# Fitting a nanobody to a Ronaldovirus tail assembly chaperone

How does a binder cover greasy side chains without stranding the charged ones next to them? That was the problem on this largely helical site of a Ronaldovirus tail assembly chaperone, where leucine, methionine and phenylalanine lay among acids, bases and amides. Burying hydrocarbon generally pays, but a polar group taken out of water needs a new partner.

The target sequence: MHIITFREADGSVVNHGDTLVDFRGDEATFVSASRPMDSCRSGKVVTNREGMTWSHESYDNVFDCAAVDIDDPEAKLLVAQRYGQDSKVFEALSRAIDAQMTAELQKLLYSNPWATE

The starting nanobody (VHH): EVQLVESGGGVVQPGGSLRLSCAASGFIFFFYVMYWYRQAAGIERELIAKITSLGTKVYVDSVKGRFTISRDNSENTMYLQMNSLRAEDTGLYYCATMTVSGGELEAVWGQGTLVTVSS

This is the structural model for those sequences.
């Protein structure tokens, strides 16, 4: 499982320590994604809020982001169904998956001595 | 079952042109990056071009400006337009992809189509 969190607006990756803004306009600091989205439910993210000593877990859509398991064979289908094939999330997910697939194919060819025969 | 089938190979003279096709089936074609590889006798299979799921095209230097990769997502087909062919372009041309089958990553190859550039 490899969860990447994408901002819905532009497809940018949310990294540890980045600021997220909730539906009320309140800021929180991103810690991690705790659950990826699936066919039935939104993903979940963990954040810290100013003045609080505790982390909070929220649905990812509270912050207009999408937590996606890029190792999930259904990831592109799930994102296409929920956000559309035209969405910035789908575009960003596609870029990440394409890069991963290219790296894996090259590893298979170069690390397999029989591939040159 | 995931399948890739190349076609369009043949014999041409130096300076000639060929268009290769790669017909794909058994997977959601527009989700995946697609590749062209070639293999000359006695040489390892080499990547020559790729086209990403978003349509970005990348070429190795030896074919840049002469070869054009493209895809038609509505027909589940990738193409390689080869112009200004040279004797060193002779070889077996494969299309390839990485897809998920049974929950695991799998490399999928076509059977190859032979291109011979000679007088």
């Amino acid at each position: 499982m490899h969860i990447i969190t994408f901002r819905e607006a532009d497809g940018s990756v949310v990294n540890h320590g980045d600021t997220l803004v909730d539906f009320r306009g309140d800021e929180a600091t991103f810690v991690s994604a705790s659950r990826p989205m699936d066919s039935c439910r939104s993903g979940k993210v963990v954040t810290n809020r100013e003045g609080m000593t505790w982390s909070h877990e929220s649905y990812d859509n509270v912050f207009d982001c999408a937590a996606v398991d890029i190792d999930d064979p259904e990831a592109k289908l799930l994102v296409a169904q929920r956000y559309g094939q035209d969405s910035k999330v789908f575009e960003a997910l596609s870029r990440a998956i394409d890069a991963q697939m290219t790296a894996e194919l090259q590893k298979l060819l170069y690390s397999n001595p029989w591939a040159t025969e | 079952e995931v399948q890739l089938v190349e076609s369009g190979g043949g014999v041409v003279q130096p300076g000639g042109s060929l268009r290769l096709s790669c017909a794909a089936s058994g997977f959601i074609f527009f989700f995946y990056v697609m590749y062209w590889y070639r293999q000359a006798a006695g040489i390892e299979r080499e990547l020559i071009a790729k086209i990403t799921s978003l349509g970005t095209k990348v070429y190795v230097d030896s074919v840049k400006g002469r070869f054009t990769i493209s895809r038609d997502n509505s027909e589940n087909t990738m193409y390689l337009q080869m112009n200004s062919l040279r004797a060193e372009d002779t070889g077996l041309y494969y299309c390839a992809t990485m897809t998920v089958s049974g929950g695991e990553l799998e490399a999928v190859w076509g059977q190859g189509t032979l291109v011979t550039v000679s007088s």

Every structure and binding outcome here was predicted by computer, and none was measured. Residues were numbered sequentially along each chain, without an antibody numbering scheme.

In the starting model, all three of the nanobody's binding loops, CDR1, CDR2 and CDR3, met the target, as did part of its framework. Each variant carried one or more swaps in the nanobody and was compared with the current lead, the best design up to that point.

## 1. L54H

L54, in CDR2, rested against the target's helical residues E91, S94 and R95. The binder with L54H was predicted to underperform the starting design by a wide margin. It had no reliable pose to inspect, but a polar ring was plausibly a poor substitute for leucine against the hydrocarbon stems of glutamate and arginine.

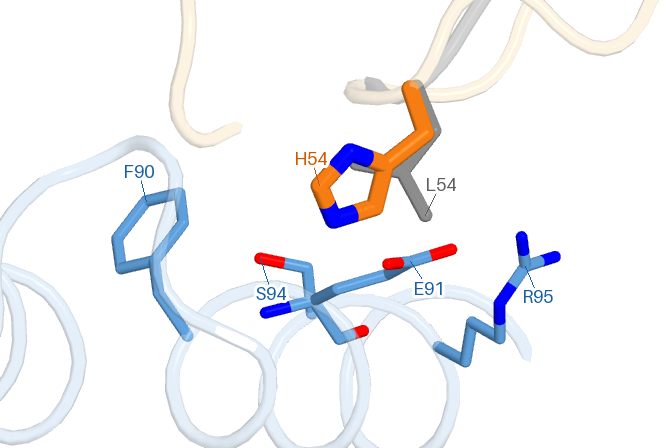
L54H near target F90, E91, S94 and R95, with the old side chain gray, the new one orange and the target's residues blue. Dashes in these pictures mark polar contacts in a single prediction; the text follows the consensus of the predictions, so the two can differ.

## 2. V33D

This swap replaced a CDR1 valine that lay against target D98. For the V33D variant, predicted affinity declined steeply. No trustworthy complex emerged, and the likely trouble was repulsion between neighbouring carboxylates, added to the cost of burying them.

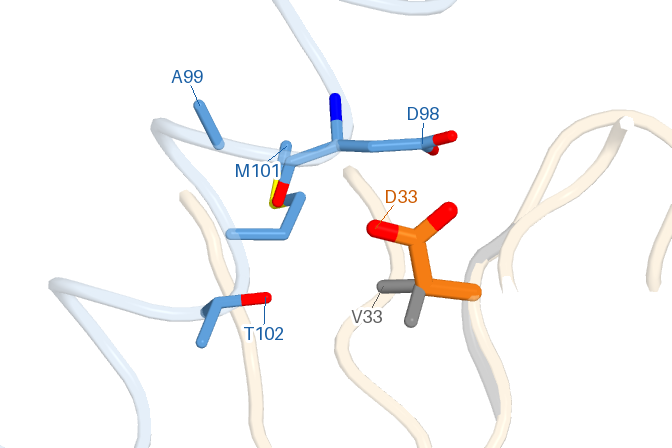
V33D laid onto the earlier design's pose, with target D98, A99, M101 and T102.

## 3. V33H

The same valine beside target D98 became histidine, which can hydrogen-bond to an acid. With H33 introduced, binding was expected to weaken greatly. The pose was uncertain, and the ring may have needed more room than the position offered.

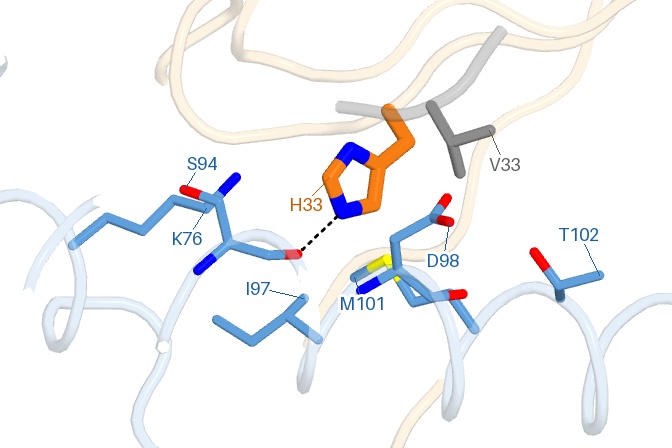
V33H among target K76, S94, D98, M101 and T102.

## 4. V33F

Phenylalanine kept the side chain facing target D98 nonpolar while enlarging it. The binder with V33F fell far behind the current lead in the predictions, again without a dependable pose. Since an acid, a polar ring and a greasy ring all fared badly, valine's compact, uncharged shape was probably what mattered.

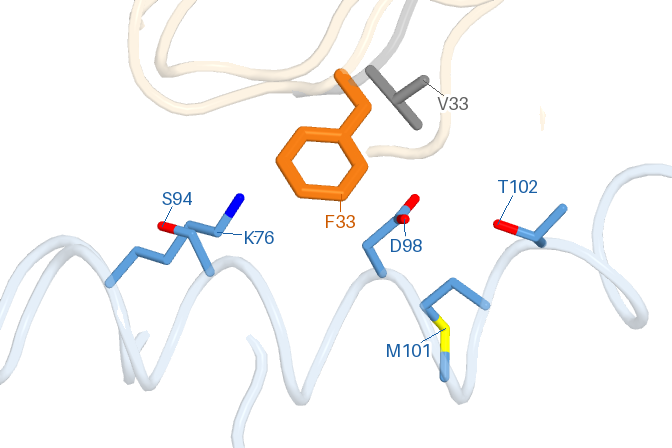
V33F with target K76, S94, D98, M101 and T102.

## 5. V100F

Over in CDR3, V100 touched P73 in a target loop. For the V100F variant, computed affinity improved, and it became the current lead.

F100 kept that contact and reached target D71. Elsewhere, binder Y32 and V33 settled against target M101, and binder W109 against target L105. Aromatic faces pair well with proline, and the larger side chain may have helped seat the whole nanobody.

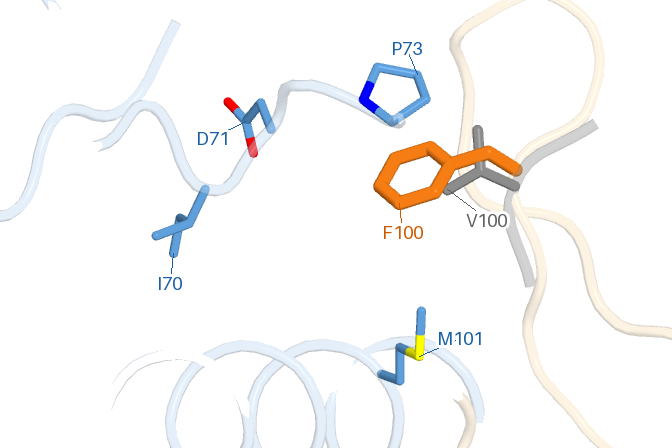
V100F beside target I70, D71, P73 and M101.

## 6. Y32S+S53K

In CDR1, Y32 leaned on target M101, while S53 in CDR2 hydrogen-bonded to target K76 and D98. With Y32S+S53K introduced, binding was predicted to weaken sharply. The binder could not be placed reliably. Losing the ring could have uncovered the methionine, and lysine could have crowded a spot already holding a positive charge, but the effects were inseparable.

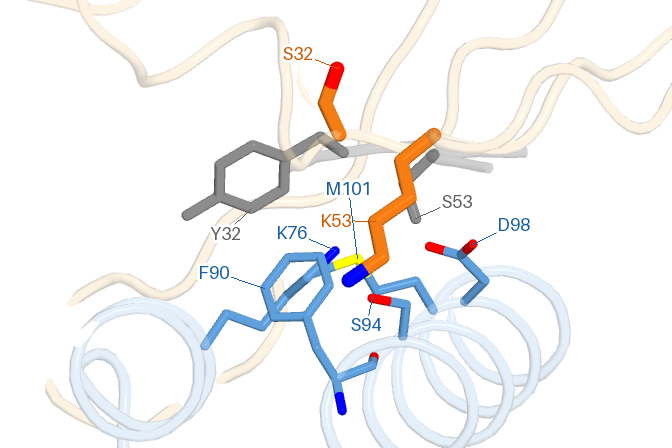
Y32S+S53K laid onto the earlier design's pose, with target K76, F90, S94, D98 and M101.

## 7. A107F

A107, in CDR3, only grazed the target's L105 and L108. For the A107F variant, modelled affinity declined heavily, and no convincing pose remained. Nearby leucines would suit phenylalanine chemically, so the likelier obstacle was space: a light contact need not mean an empty pocket.

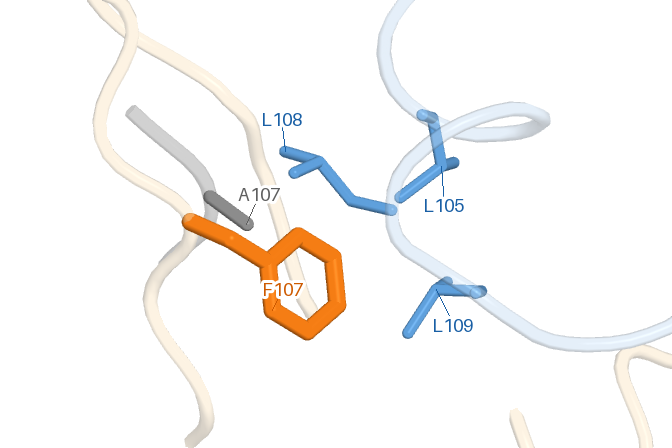
A107F next to target L105, L108 and L109.

## 8. K50S

K50, in CDR2, donated a hydrogen bond to target T102. Once serine took its place, binding was expected to be much weaker. The resulting structure was too uncertain to read, though serine was presumably too short to replace lysine's reach or its packing within the nanobody.

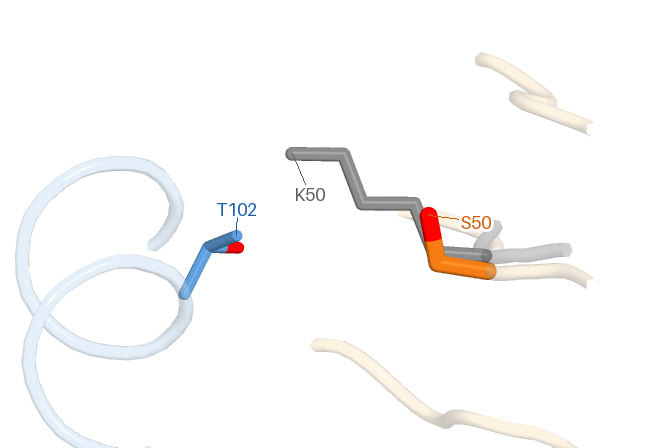
K50S and target T102.

## 9. F30S

F30, in CDR1, lay against Q85 in a target loop. The binder with F30S was predicted to outbind the current lead, so S30 was carried forward alongside F100.

Serine made no lasting contact with the target, and the contacts did not explain the gain. Perhaps a small polar residue better suited this edge of the interface.

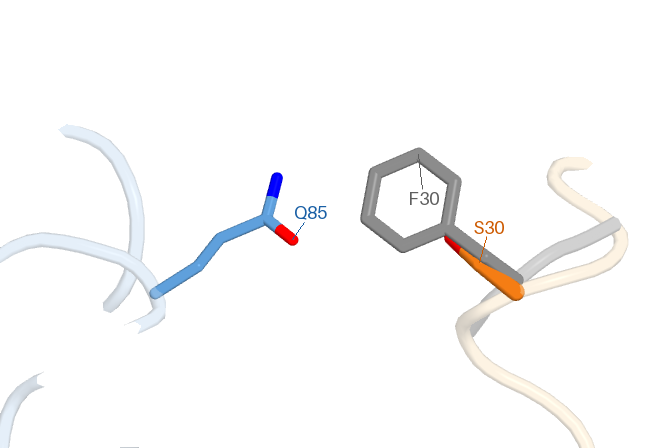
F30S and target Q85.

## 10. M98F

M98, in CDR3, nestled among the target's M101, E104, L105 and L108, along one helix face. For the M98F variant, predicted affinity dropped a long way. There was no credible pose, and a reasonable inference was that a rigid ring could not follow the surface as flexible methionine did.

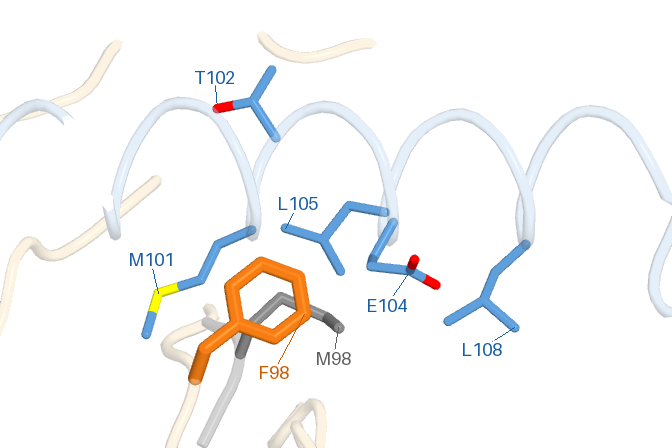
M98F against target M101, T102, E104, L105 and L108.

## 11. F31Y+M98D

F31, in CDR1, touched target K76, L77 and F90, with a backbone hydrogen bond to that lysine. It gained a hydroxyl, while binder M98, on the helix face around target L105, became an acid. With both swaps introduced, binding was computed to weaken severely.

The pose was unresolved. Putting a charge among leucines seemed the likelier cause, although F31Y was never tested alone.

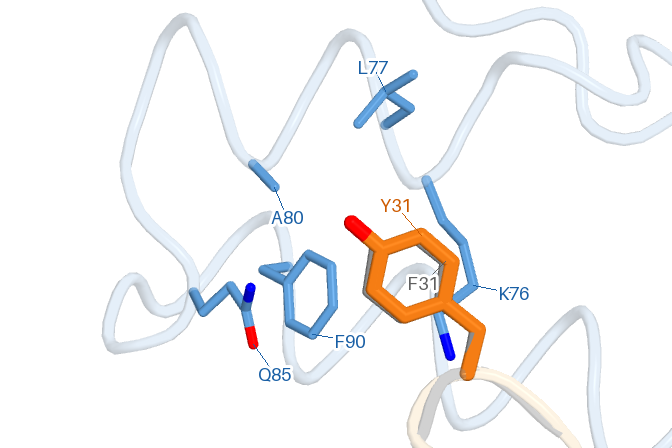
F31Y laid onto the earlier design's pose, with target K76, L77, A80, Q85 and F90.

## 12. Y35H+G103W

Y35, in CDR1, hydrogen-bonded to the side chain and backbone of target T102 and touched target L105. G103, in CDR3, merely brushed target P73. The binder with Y35H+G103W was predicted to outbind the current lead, and both swaps were kept.

H35 retained the packing and a hydrogen bond to target T102, though not the one to its backbone, while W103 spread across target D71, D72 and P73. Binder V33 gained a backbone hydrogen bond to target D98, and framework Y37 and L47 met target Q106. The indole probably added useful surface, and the smaller histidine may have let the helix approach, but neither swap could be credited alone.

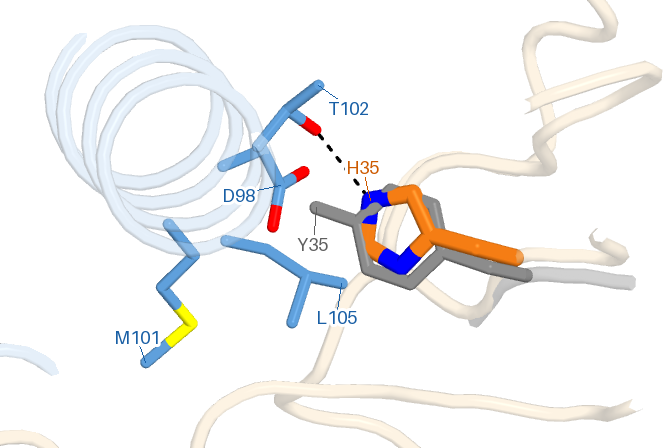
Y35H with target D98, M101, T102 and L105.

## 13. S53N

Binder S53 hydrogen-bonded to target K76 and D98, and also held that aspartate through its backbone. For the S53N variant, computed affinity declined sharply.

N53 bonded to target S94 instead, and binder V33 lost its backbone bond to target D98. New contacts from binder F31 to target Q85 and binder K50 to target T102 did not compensate. The longer amide apparently disrupted a network spaced for a small hydroxyl.

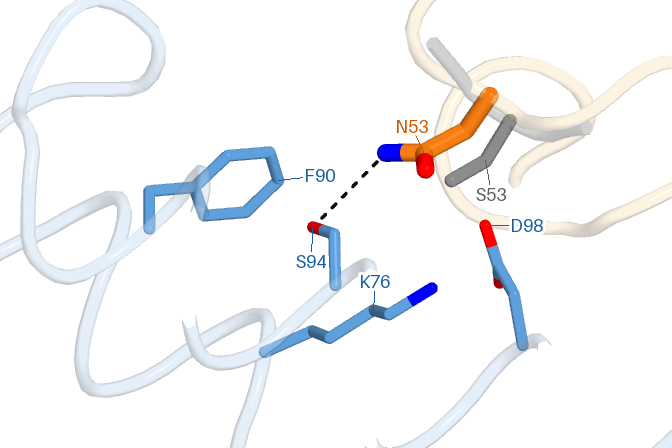
S53N among target K76, F90, S94 and D98.

## 14. L54Y+G102I

Binder L54 covered target E91, S94 and R95, and G102 in CDR3 skimmed target P73. With L54Y+G102I introduced, binding was expected to weaken greatly.

Y54 hydrogen-bonded to target R95 but left E91. I102 found no steady partner, and its neighbour W103 came away from target D71 and D72. A ring may again have fitted poorly at position 54, or CDR3 may have needed glycine's flexibility to position the tryptophan.

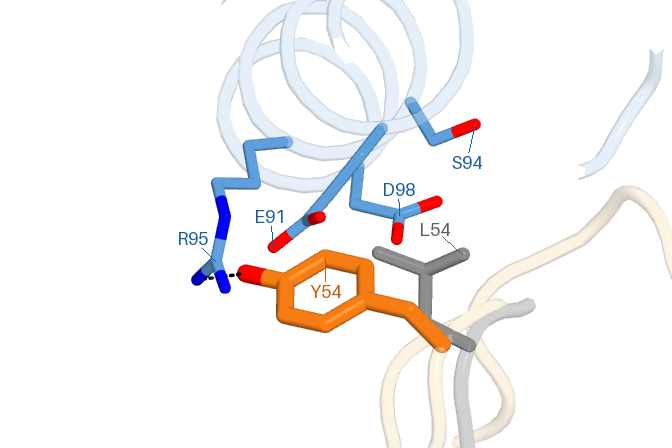
L54Y beside target E91, S94, R95 and D98.

## 15. F100N+L105V

Both swaps fell in CDR3, where F100 touched target D71, P73 and M101, and the binder's own L105 touched that same methionine. The binder with F100N+L105V was predicted to underperform the current lead.

N100 no longer reached target D71, and V105 hardly met the methionine. Binder Y32 and V33 also lost target M101, and binder M98 lost target L108. Together, the smaller side chains seemed to loosen packing beyond their own loop.

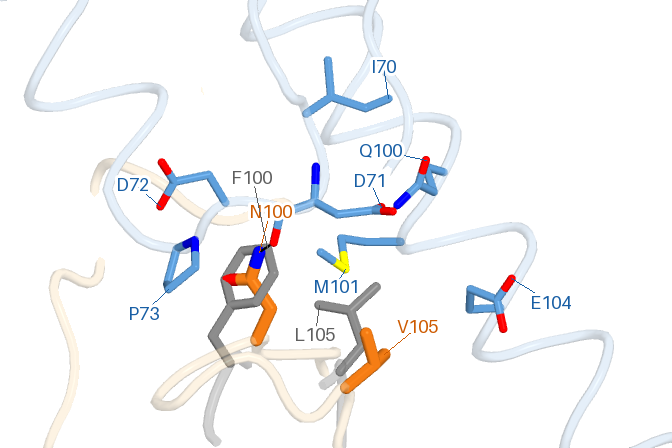
F100N+L105V with target D71, D72, P73, M101 and E104.

## 16. F31I+K50L

Binder F31 sat against target K76, L77 and F90, while binder K50 by now made only glancing contact with target T102. For the F31I+K50L variant, modelled affinity fell steeply, leaving no reliable pose. Isoleucine may have filled the aromatic site poorly, but replacing K50 had been costly by itself earlier, so either swap could have been responsible.

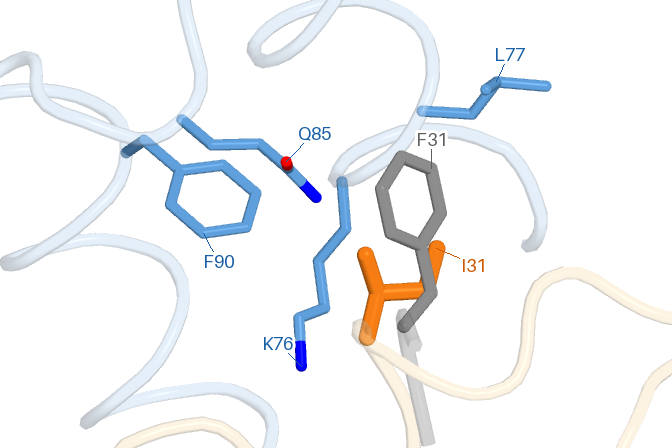
F31I among target K76, L77, Q85 and F90.

## 17. M98W

The binder's methionine against target M101, E104, L105 and L108 became tryptophan. With this swap introduced, binding was predicted to be far weaker.

W98 kept those neighbours and even hydrogen-bonded to the backbone of target M101. However, binder Y37 and L47 lost their packing against target Q106, and binder L105 lost target M101. The bulky ring probably propped the surfaces apart.

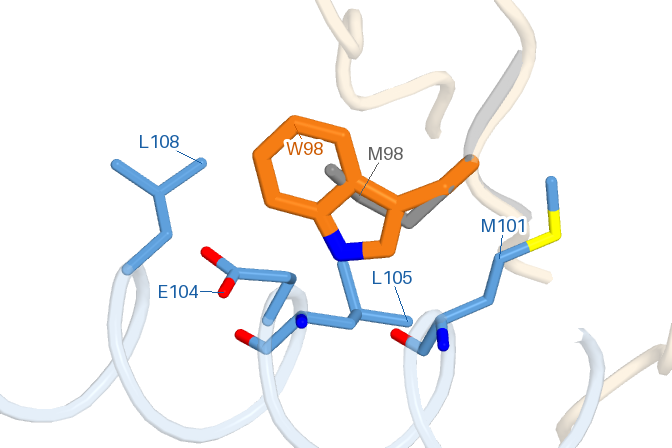
M98W against target M101, E104, L105 and L108.

## 18. H35T

Binder H35 hydrogen-bonded to target T102 and lay against both it and target L105. For the H35T variant, expected affinity declined.

T35 kept only the leucine contact. Binder V33 lost its hold on target D98, and binder Y37 its hydrogen bond to target Q106. Threonine was probably too short to span a gap that both tyrosine and histidine had bridged.

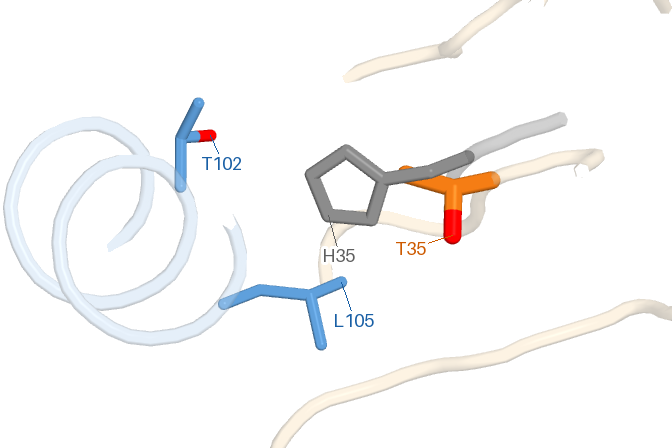
H35T with target T102 and L105.

## 19. S53T+M98V

Binder S53 bridged target K76 and D98, and binder M98 lay along the target helix from M101 to L108. The binder with S53T+M98V was computed to underperform the current lead.

T53 held target D98 but lost K76, while V98 kept target M101 and L105 but lost E104 and L108. Binder A96 and L105 picked up target L105 and E104, respectively, yet binder V33 and L105 left target M101, and V33's backbone bond disappeared. Each swap appeared to do only part of its predecessor's job, and their costs could not be separated.

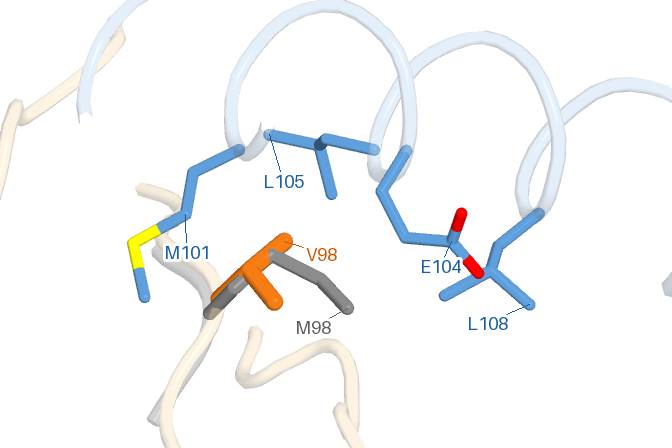
M98V against target M101, E104, L105 and L108.

## What this target wanted from a binder

The best design was variant 12, which carried F30S+Y35H+V100F+G103W and was predicted to bind far better than the start, with a confidently modelled interface.

Its sequence: EVQLVESGGGVVQPGGSLRLSCAASGFIFSFYVMHWYRQAAGIERELIAKITSLGTKVYVDSVKGRFTISRDNSENTMYLQMNSLRAEDTGLYYCATMTFSGWELEAVWGQGTLVTVSS

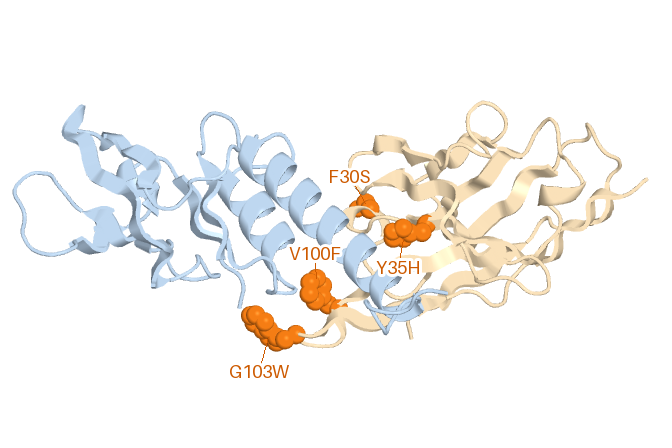
The final complex, with the target pale blue, the binder pale orange and side chains that differed from the start as orange spheres.

At the centre, the predictions favored small, closely fitted binder residues: valine at 33 against target D98, and serine at 53 bridging target K76 and D98. Around them they favored nonpolar side chains of particular shapes, with binder F31 against target L77 and F90, binder L54 along target E91 and R95, and flexible binder M98 on the helix face from target M101 to L108. Framework Y37, L47 and W109 extended that cover to target Q106 and L109.

Near target T102, the preferred designs kept lysine at binder position 50 and a hydrogen-bonding ring at 35. Added bulk was welcome at the target loop from D71 to P73, covered by binder F100 and W103, although the tryptophan was only introduced together with H35. At binder position 30, serine did better than phenylalanine.

The predictions argued against an acid or a ring at binder position 33, longer side chains at 53, rings at 54, 98 and 107, and short replacements at 35 and 50. Overall, they favored broad aromatic cover on the target's loop and a snug, uncrowded fit along its helices.